The target is the copper resistance protein NlpE from Halotalea alkalilenta.

Target sequence: MLAGCGGADDEPEQTGPTPSTDSSRVSQAGASQEDSQVQSQVFRGTLPCASCEGIETELTLRFTGDEQPSGFSLKETYKGSGEGDQVELSEGQWTQVTGTSADQNAVVYQLDPQGEHQRFFQRIDENTLRMLDLSMEPIDSQLDYELTRE

Starting minibinder sequence: NLKEILKRFRKLKSKKKRRFFEKYQKEIERLIKKMSPQKQEALLAEFQIYSPSFAERFKKLIKKQ

Modelled complex:
Amino acid sequence: MLAGCGGADDEPEQTGPTPSTDSSRVSQAGASQEDSQVQSQVFRGTLPCASCEGIETELTLRFTGDEQPSGFSLKETYKGSGEGDQVELSEGQWTQVTGTSADQNAVVYQLDPQGEHQRFFQRIDENTLRMLDLSMEPIDSQLDYELTRE
Amino acid sequence: NLKEILKRFRKLKSKKKRRFFEKYQKEIERLIKKMSPQKQEALLAEFQIYSPSFAERFKKLIKKQ
Repeated sequence: MLAGCGGADDEPEQTGPTPSTDSSRVSQAGASQEDSQVQSQVFRGTLPCASCEGIETELTLRFTGDEQPSGFSLKETYKGSGEGDQVELSEGQWTQVTGTSADQNAVVYQLDPQGEHQRFFQRIDENTLRMLDLSMEPIDSQLDYELTRE
Repeated sequence: NLKEILKRFRKLKSKKKRRFFEKYQKEIERLIKKMSPQKQEALLAEFQIYSPSFAERFKKLIKKQ
């Protein structure tokens, strides 16, 4: 009476839409369909550089379908120096922190919270991030350290 | 040169920054005097981004001059 268990049962064919029938690997193959529920926000800017012409910066923040941090990618291109442009790539986890000494309601994105090279960005508004130092303090400069959302 | 000094600085662990300060302090001070105001500001900001304590130490030295 495990006919329910077997029926069409002991080896279920793909009778329904494939999303669930590939229970074994539906989301891992290509990852493209699972990524339809992952949202990305991309922020770009050219940051000041003491030893080059500027740092073209691209920060991608990924969120799960329930808006939890999923991962980040950071590309920093040091323009106009030496043997051509130098590219630094970083990837990892990120998290949201609430509060800085200047604003206890500030929304801050912390890259690599368990790493040794953490980065902090304050979300100023829906389209703007401002870089902070490792102590989550504003950068003491009149130069522009903001990234703008695409 | 400044590019290589900063490349090393950005990758240093926090516990090694004091020795870095001692090794490069005089050279960085000399380079700062030859830099444009905009580059000086970018340099100090870069120090702050990667090591607020290092940046504070340099700010105090520069203010004494």

All structures and binding outcomes here come from computer predictions rather than measurements.

## Variant 1: R10K/K13R/Q48E

Problem: Binder R10 rests against target Y78, and binder K13 forms a salt bridge with target E116. Binder Q48, in helix 3, hydrogen-bonds to target D133 and the backbone of P138 and D140. What does R10K/K13R/Q48E do?

Solution: Predicted affinity falls sharply, and the binder cannot be placed reliably. Glutamate cannot donate hydrogen bonds as glutamine does, and target D133 and D140 may repel it, though any of the mutations could contribute. The starting design remains the current lead.

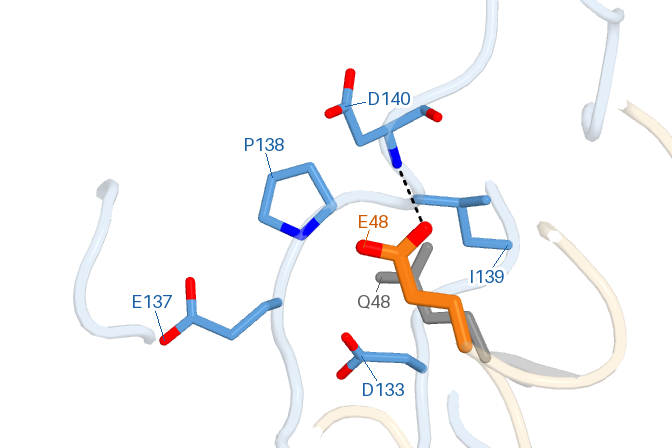
Q48E beside target D133 and E137 to D140, with the old side chain gray, the new one orange and target residues blue. Here and below, any dashes link polar atoms that lie close in one sampled model; the text counts only contacts that most of the models share.

## Variant 2: L12Q/L43S/E46F

Problem: Binder L43, in helix 3, lies against target A50, which binder E46 only grazes. In a binder loop, L12 brushes target H117. How does L12Q/L43S/E46F fare?

Solution: It is a much poorer predicted binder, with no dependable pose. Replacing two leucines with polar residues may weaken the binder's fold or its hydrophobic contact with target A50.

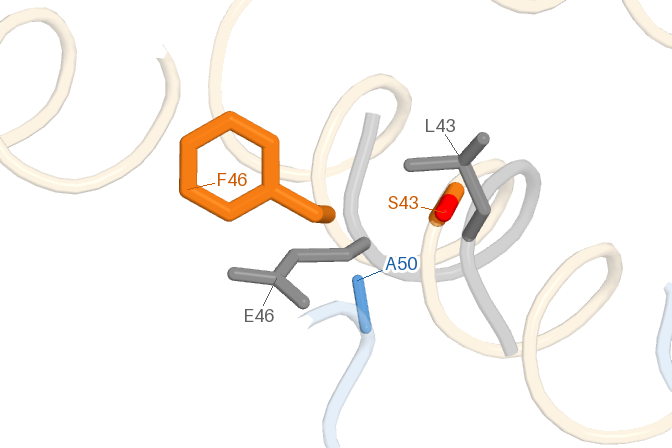
L43S and E46F near target A50.

## Variant 3: K3L/R10L

Problem: In binder helix 1, K3 lightly touches target S51, S81 and Q86, while R10 meets target Y78. What follows from K3L/R10L?

Solution: Predicted affinity drops steeply, and the binding position becomes uncertain. Both variants that replace R10 fare badly, hinting that arginine's long, flat-tipped side chain suits this spot, although neither changes it alone.

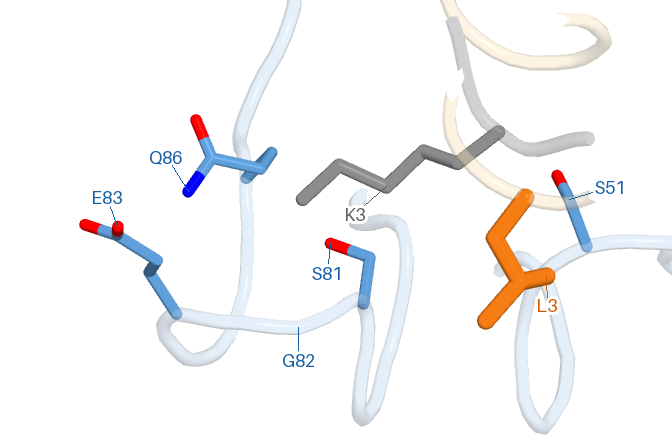
K3L near target S51, S81 and Q86.

## Variant 4: L12F/A45I/Y50W

Problem: In binder helix 3, A45 sits against target Y145 and Y50 skims target R119 and L134. Binder L12 brushes target H117. What happens with the larger side chains of L12F/A45I/Y50W?

Solution: The variant is a far poorer predicted binder and yields no trustworthy complex. Crowding is plausible, particularly where a branched isoleucine replaces the small alanine.

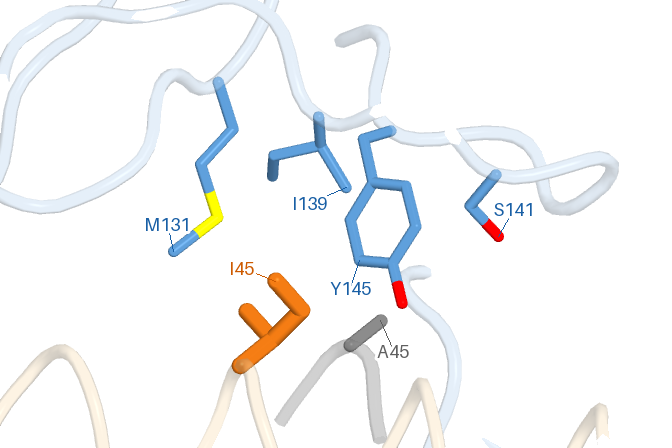
A45I among target M131, I139, S141 and Y145.

## Variant 5: L2F/E41D/Q48Y

Problem: Binder L2, in helix 1, contacts target A50 and S51. In helix 3, E41 hydrogen-bonds to target S141 and the Q142 backbone, and Q48 to target D133 and nearby backbone. What is the effect of L2F/E41D/Q48Y?

Solution: Predicted affinity falls a long way. Binder F2 hardly reaches target A50, and D41 keeps only a contact with target L143. Binder Y48 gains a backbone bond to target L134 but loses glutamine's hydrogen bonds. Aspartate is probably too short, and tyrosine the wrong shape, to preserve the polar network.

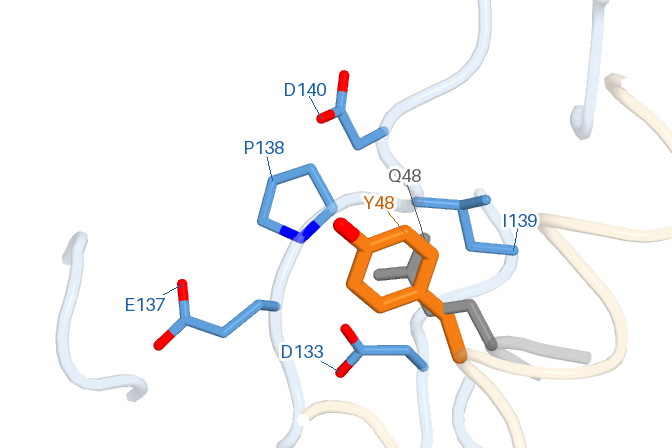
Q48Y beside target D133, P138, I139 and D140.

## Variant 6: K7R/Q38V/Y50H

Problem: Binder K7, in helix 1, has no lasting target contact. In helix 3, Q38 grazes target L143, and Y50 skims target R119 and L134. How does K7R/Q38V/Y50H compare?

Solution: It is a better predicted binder and becomes the current lead, carrying all three mutations forward. Binder R7 hydrogen-bonds to target Q86, H50 settles against target R119, and V38 still only grazes L143. Binder R10 gains a salt bridge to target E88, and both R10 and K11 make backbone hydrogen bonds with target H117. A better-seated helix 1 may outweigh the losses, which include binder K13's salt bridge, but no single mutation can take the credit.

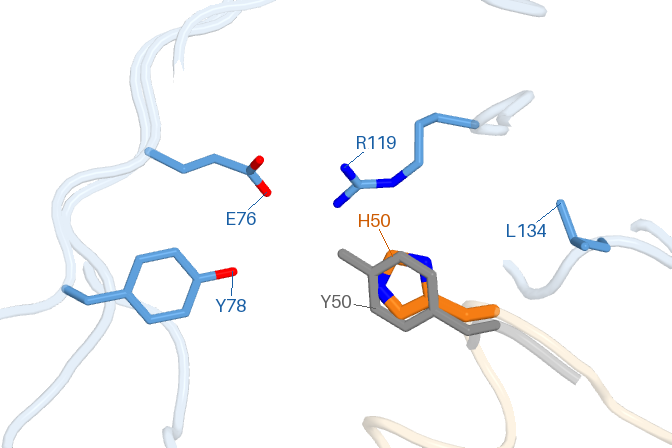
Y50H near target E76, Y78, R119 and L134.

## Variant 7: K3S/Q25K

Problem: Binder K3 lightly touches target S51, S81 and Q86, while Q25, in helix 2, makes no steady contact. What does K3S/Q25K do?

Solution: Predicted affinity rises, and this variant becomes the current lead with both mutations added. Binder S3 only brushes target S51 and S81, and K25 stays off the interface, so the contacts do not explain the gain.

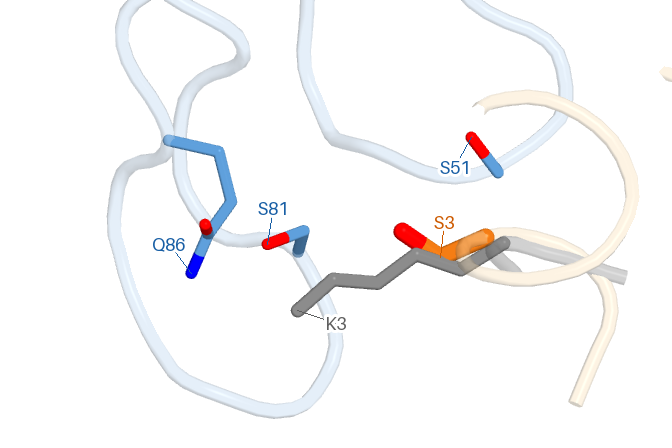
K3S near target S51, S81 and Q86.

## Variant 8: K11L/P52Y

Problem: Binder K11 makes a backbone hydrogen bond with target H117, and P52, in helix 4, nestles against target D133 and L134. How does K11L/P52Y fare?

Solution: It is a poorer predicted binder than the current lead. Both new residues make only glancing contact. Binder S14 gains hydrogen bonds to target E116, but Q48 loses those to target D133 and P138. The bulky tyrosine may disturb the fit against this target loop.

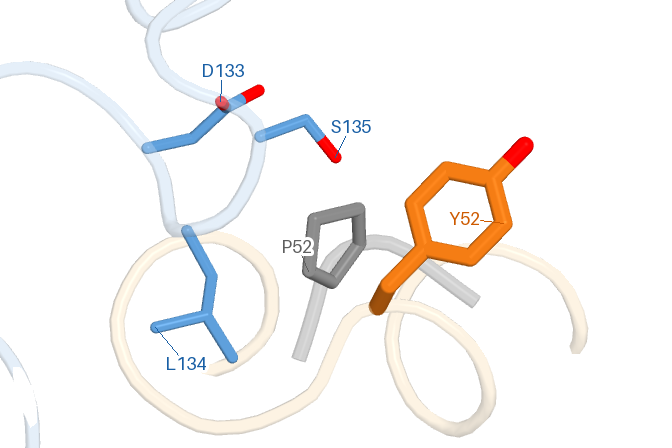
P52Y beside target D133, L134 and S135.

## Variant 9: K13Q/A45E

Problem: Binder K13 lies against target E116, and binder A45 against target Y145. What follows from K13Q/A45E?

Solution: Predicted affinity falls sharply. Binder Q13 scarcely meets target E116. Binder E45 reaches target I139 and S141 as well as Y145, but Q48 loses its hold on target P138, I139 and D140. Together with the A45I variant, this suggests there is little room at position 45.

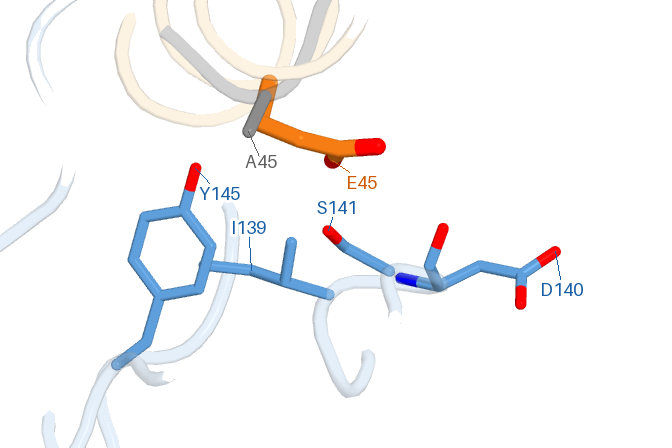
A45E among target I139, D140, S141 and Y145.

## Variant 10: L12H/I49Y

Problem: Binder I49, in helix 3, fits against a hydrophobic patch formed by target M131, I139 and Y145. Binder L12 brushes target H117. What is the effect of L12H/I49Y?

Solution: This is a much poorer predicted binder. Binder H12 has no steady contact, and Y49 leaves target I139 and Y145 to lie against target L2, M131, D133 and L134. Binder R10 loses its bonds to target Y78, E88 and H117. The ring may fit the patch badly and shift the whole binder.

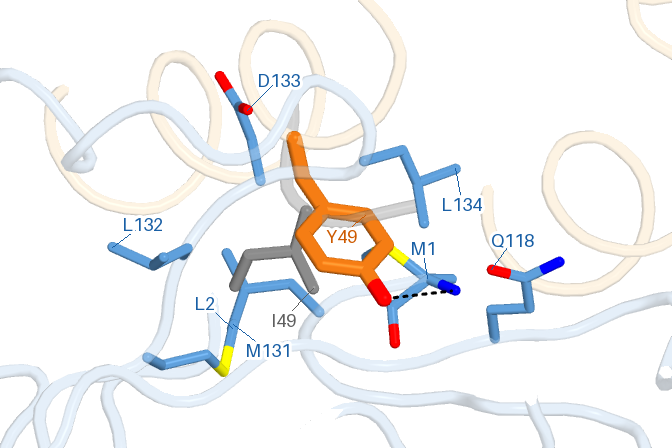
I49Y near target L2, M131, D133 and L134.

## Variant 11: I49N/H50V

Problem: Binder I49 covers target M131, I139 and Y145, and its neighbor H50 leans on target R119. What happens with I49N/H50V?

Solution: Predicted affinity plunges, leaving no reliable pose. Asparagine is probably too polar for the patch, and valine may fall short of target R119. Both replacements of I49 are consistent with a preference for a medium-sized aliphatic side chain.

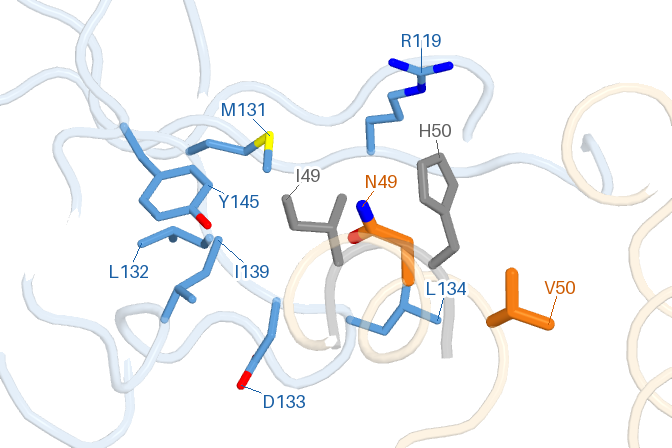
I49N and H50V near target R119, M131, I139 and Y145.

## Variant 12: E29R/L31F/V38E

Problem: Binder E29 and L31, in helix 2, have no lasting target contacts, and V38 grazes target L143. How does E29R/L31F/V38E compare?

Solution: Predicted affinity is essentially unchanged, so the current lead stays. Binder E38 now rests on target L143, while binder L2 loses touch with target A50. The helix 2 mutations remain off the interface, which probably explains their tolerance.

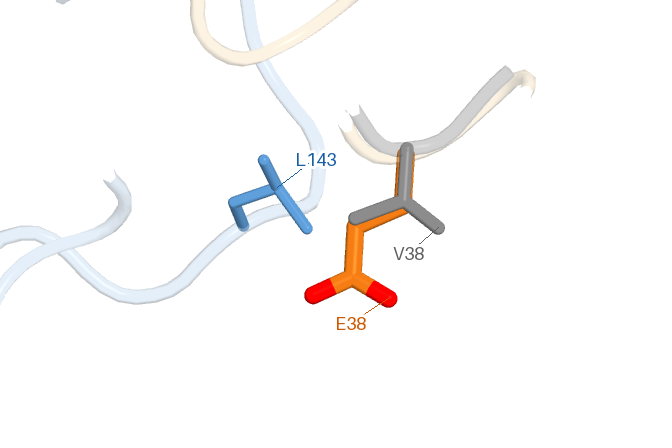
V38E beside target L143.

## Variant 13: I28L/V38E/P52L

Problem: Binder I28, in helix 2, has no steady target contact, V38 grazes target L143, and P52 meets target D133 and L134. What does I28L/V38E/P52L do?

Solution: Predicted affinity holds level, and the mutations are not kept. Binder E38 contacts target L143, and L52 lies against target L134 and S135. Binder Q48 trades its hydrogen bond to target D133 for a backbone bond to L134. Such gains and losses may cancel.

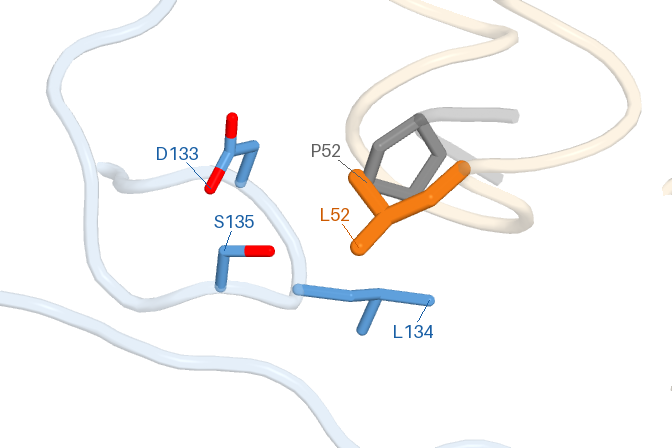
P52L beside target D133, L134 and S135.

## Variant 14: V38E/P52L/S53K

Problem: Binder V38 grazes target L143, and P52 meets target D133 and L134. Next along helix 4, S53 has no steady target contact. How does V38E/P52L/S53K fare?

Solution: Predicted affinity falls. Binder E38 and L52 make much the same contacts as in the previous variant, and K53 makes none. However, binder Q48 loses its bond to target P138, and I49 leaves target Y145. S53K may act indirectly, though this variant also differs from the previous one in lacking I28L.

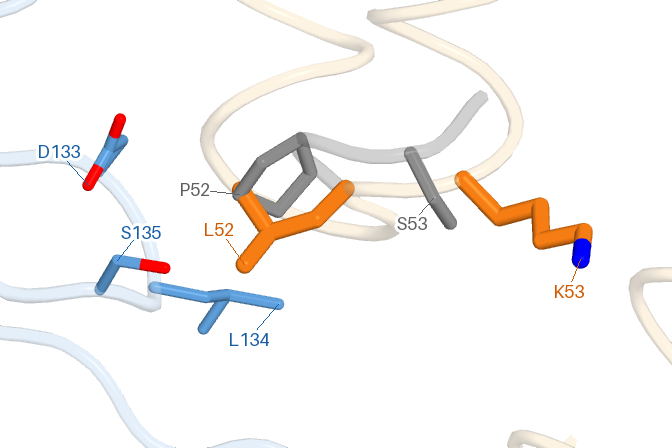
P52L and S53K near target D133, L134 and S135.

## Variant 15: K15S/K17F/P52L

Problem: Binder K15 and K17, in helix 2, make no lasting target contacts, while P52 meets target D133 and L134. What follows from K15S/K17F/P52L?

Solution: Predicted affinity stays about the same, and the current lead is retained. Binder S15 and F17 remain off the interface, and L52 touches target D133, L134 and S135. Binder Q48 again loses its bond to target D133, so that bond alone appears dispensable.

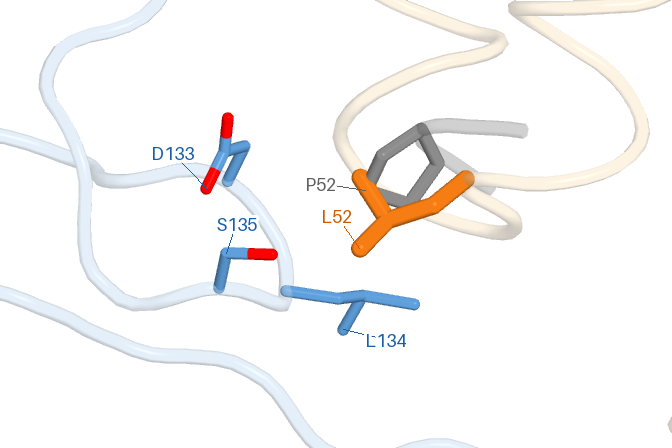
P52L next to target D133, L134 and S135.

## Variant 16: Q48N/P52Y

Problem: Binder Q48 hydrogen-bonds to target D133 and the P138 and D140 backbone, with P52 nearby on target D133 and L134. What is the effect of Q48N/P52Y?

Solution: The variant is a far poorer predicted binder. Binder N48 makes only a backbone bond to target L134, and Y52 scarcely touches the loop. Binder I49 leaves target Y145, and K59 loses its salt bridge to target D140. Asparagine has glutamine's amide but probably lacks the reach, and the tyrosine may add to the loss.

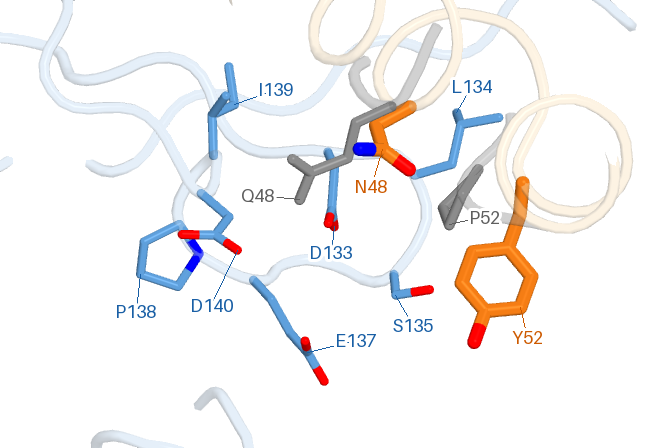
Q48N and P52Y near target D133 to S135 and E137 to D140.

## What the target wants

The best design overall is variant 7, which carries K3S/K7R/Q25K/Q38V/Y50H relative to the start and has a confidently predicted interface.

Final sequence: NLSEILRRFRKLKSKKKRRFFEKYKKEIERLIKKMSPVKQEALLAEFQIHSPSFAERFKKLIKKQ

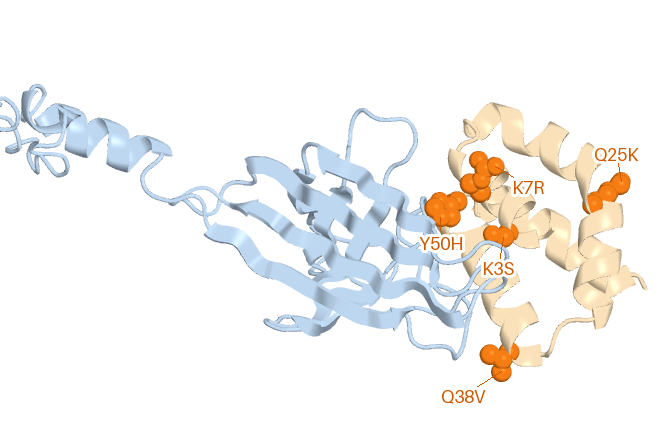
The final complex, with the target pale blue, the binder pale orange and side chains that differ from the start as orange spheres.

Mutations always come in groups here, so preferences at single positions are inferences. Binder helix 3 carries most of the interface. The predictions favor a small A45 against target Y145, an aliphatic I49 on target M131, I139 and Y145, and H50 against target R119. They also favor polar side chains with enough reach: Q48 for the backbone of target P138 and D140, and E41 for target S141 and Q142.

Around target A50, the favored design uses nonpolar L2, A42 and L43, with K39 bonding to the backbone of target C49 and C52. Binder R10 ties helix 1 to target Y78, E88 and H117, and K59 pairs with target D140. Position 52 appears to accept proline or leucine, and the tested helix 2 positions and position 38 tolerate change.

The predictions argue against replacing R10 or Q48, shortening E41, enlarging A45, making position 49 aromatic or polar, and placing tyrosine at 52.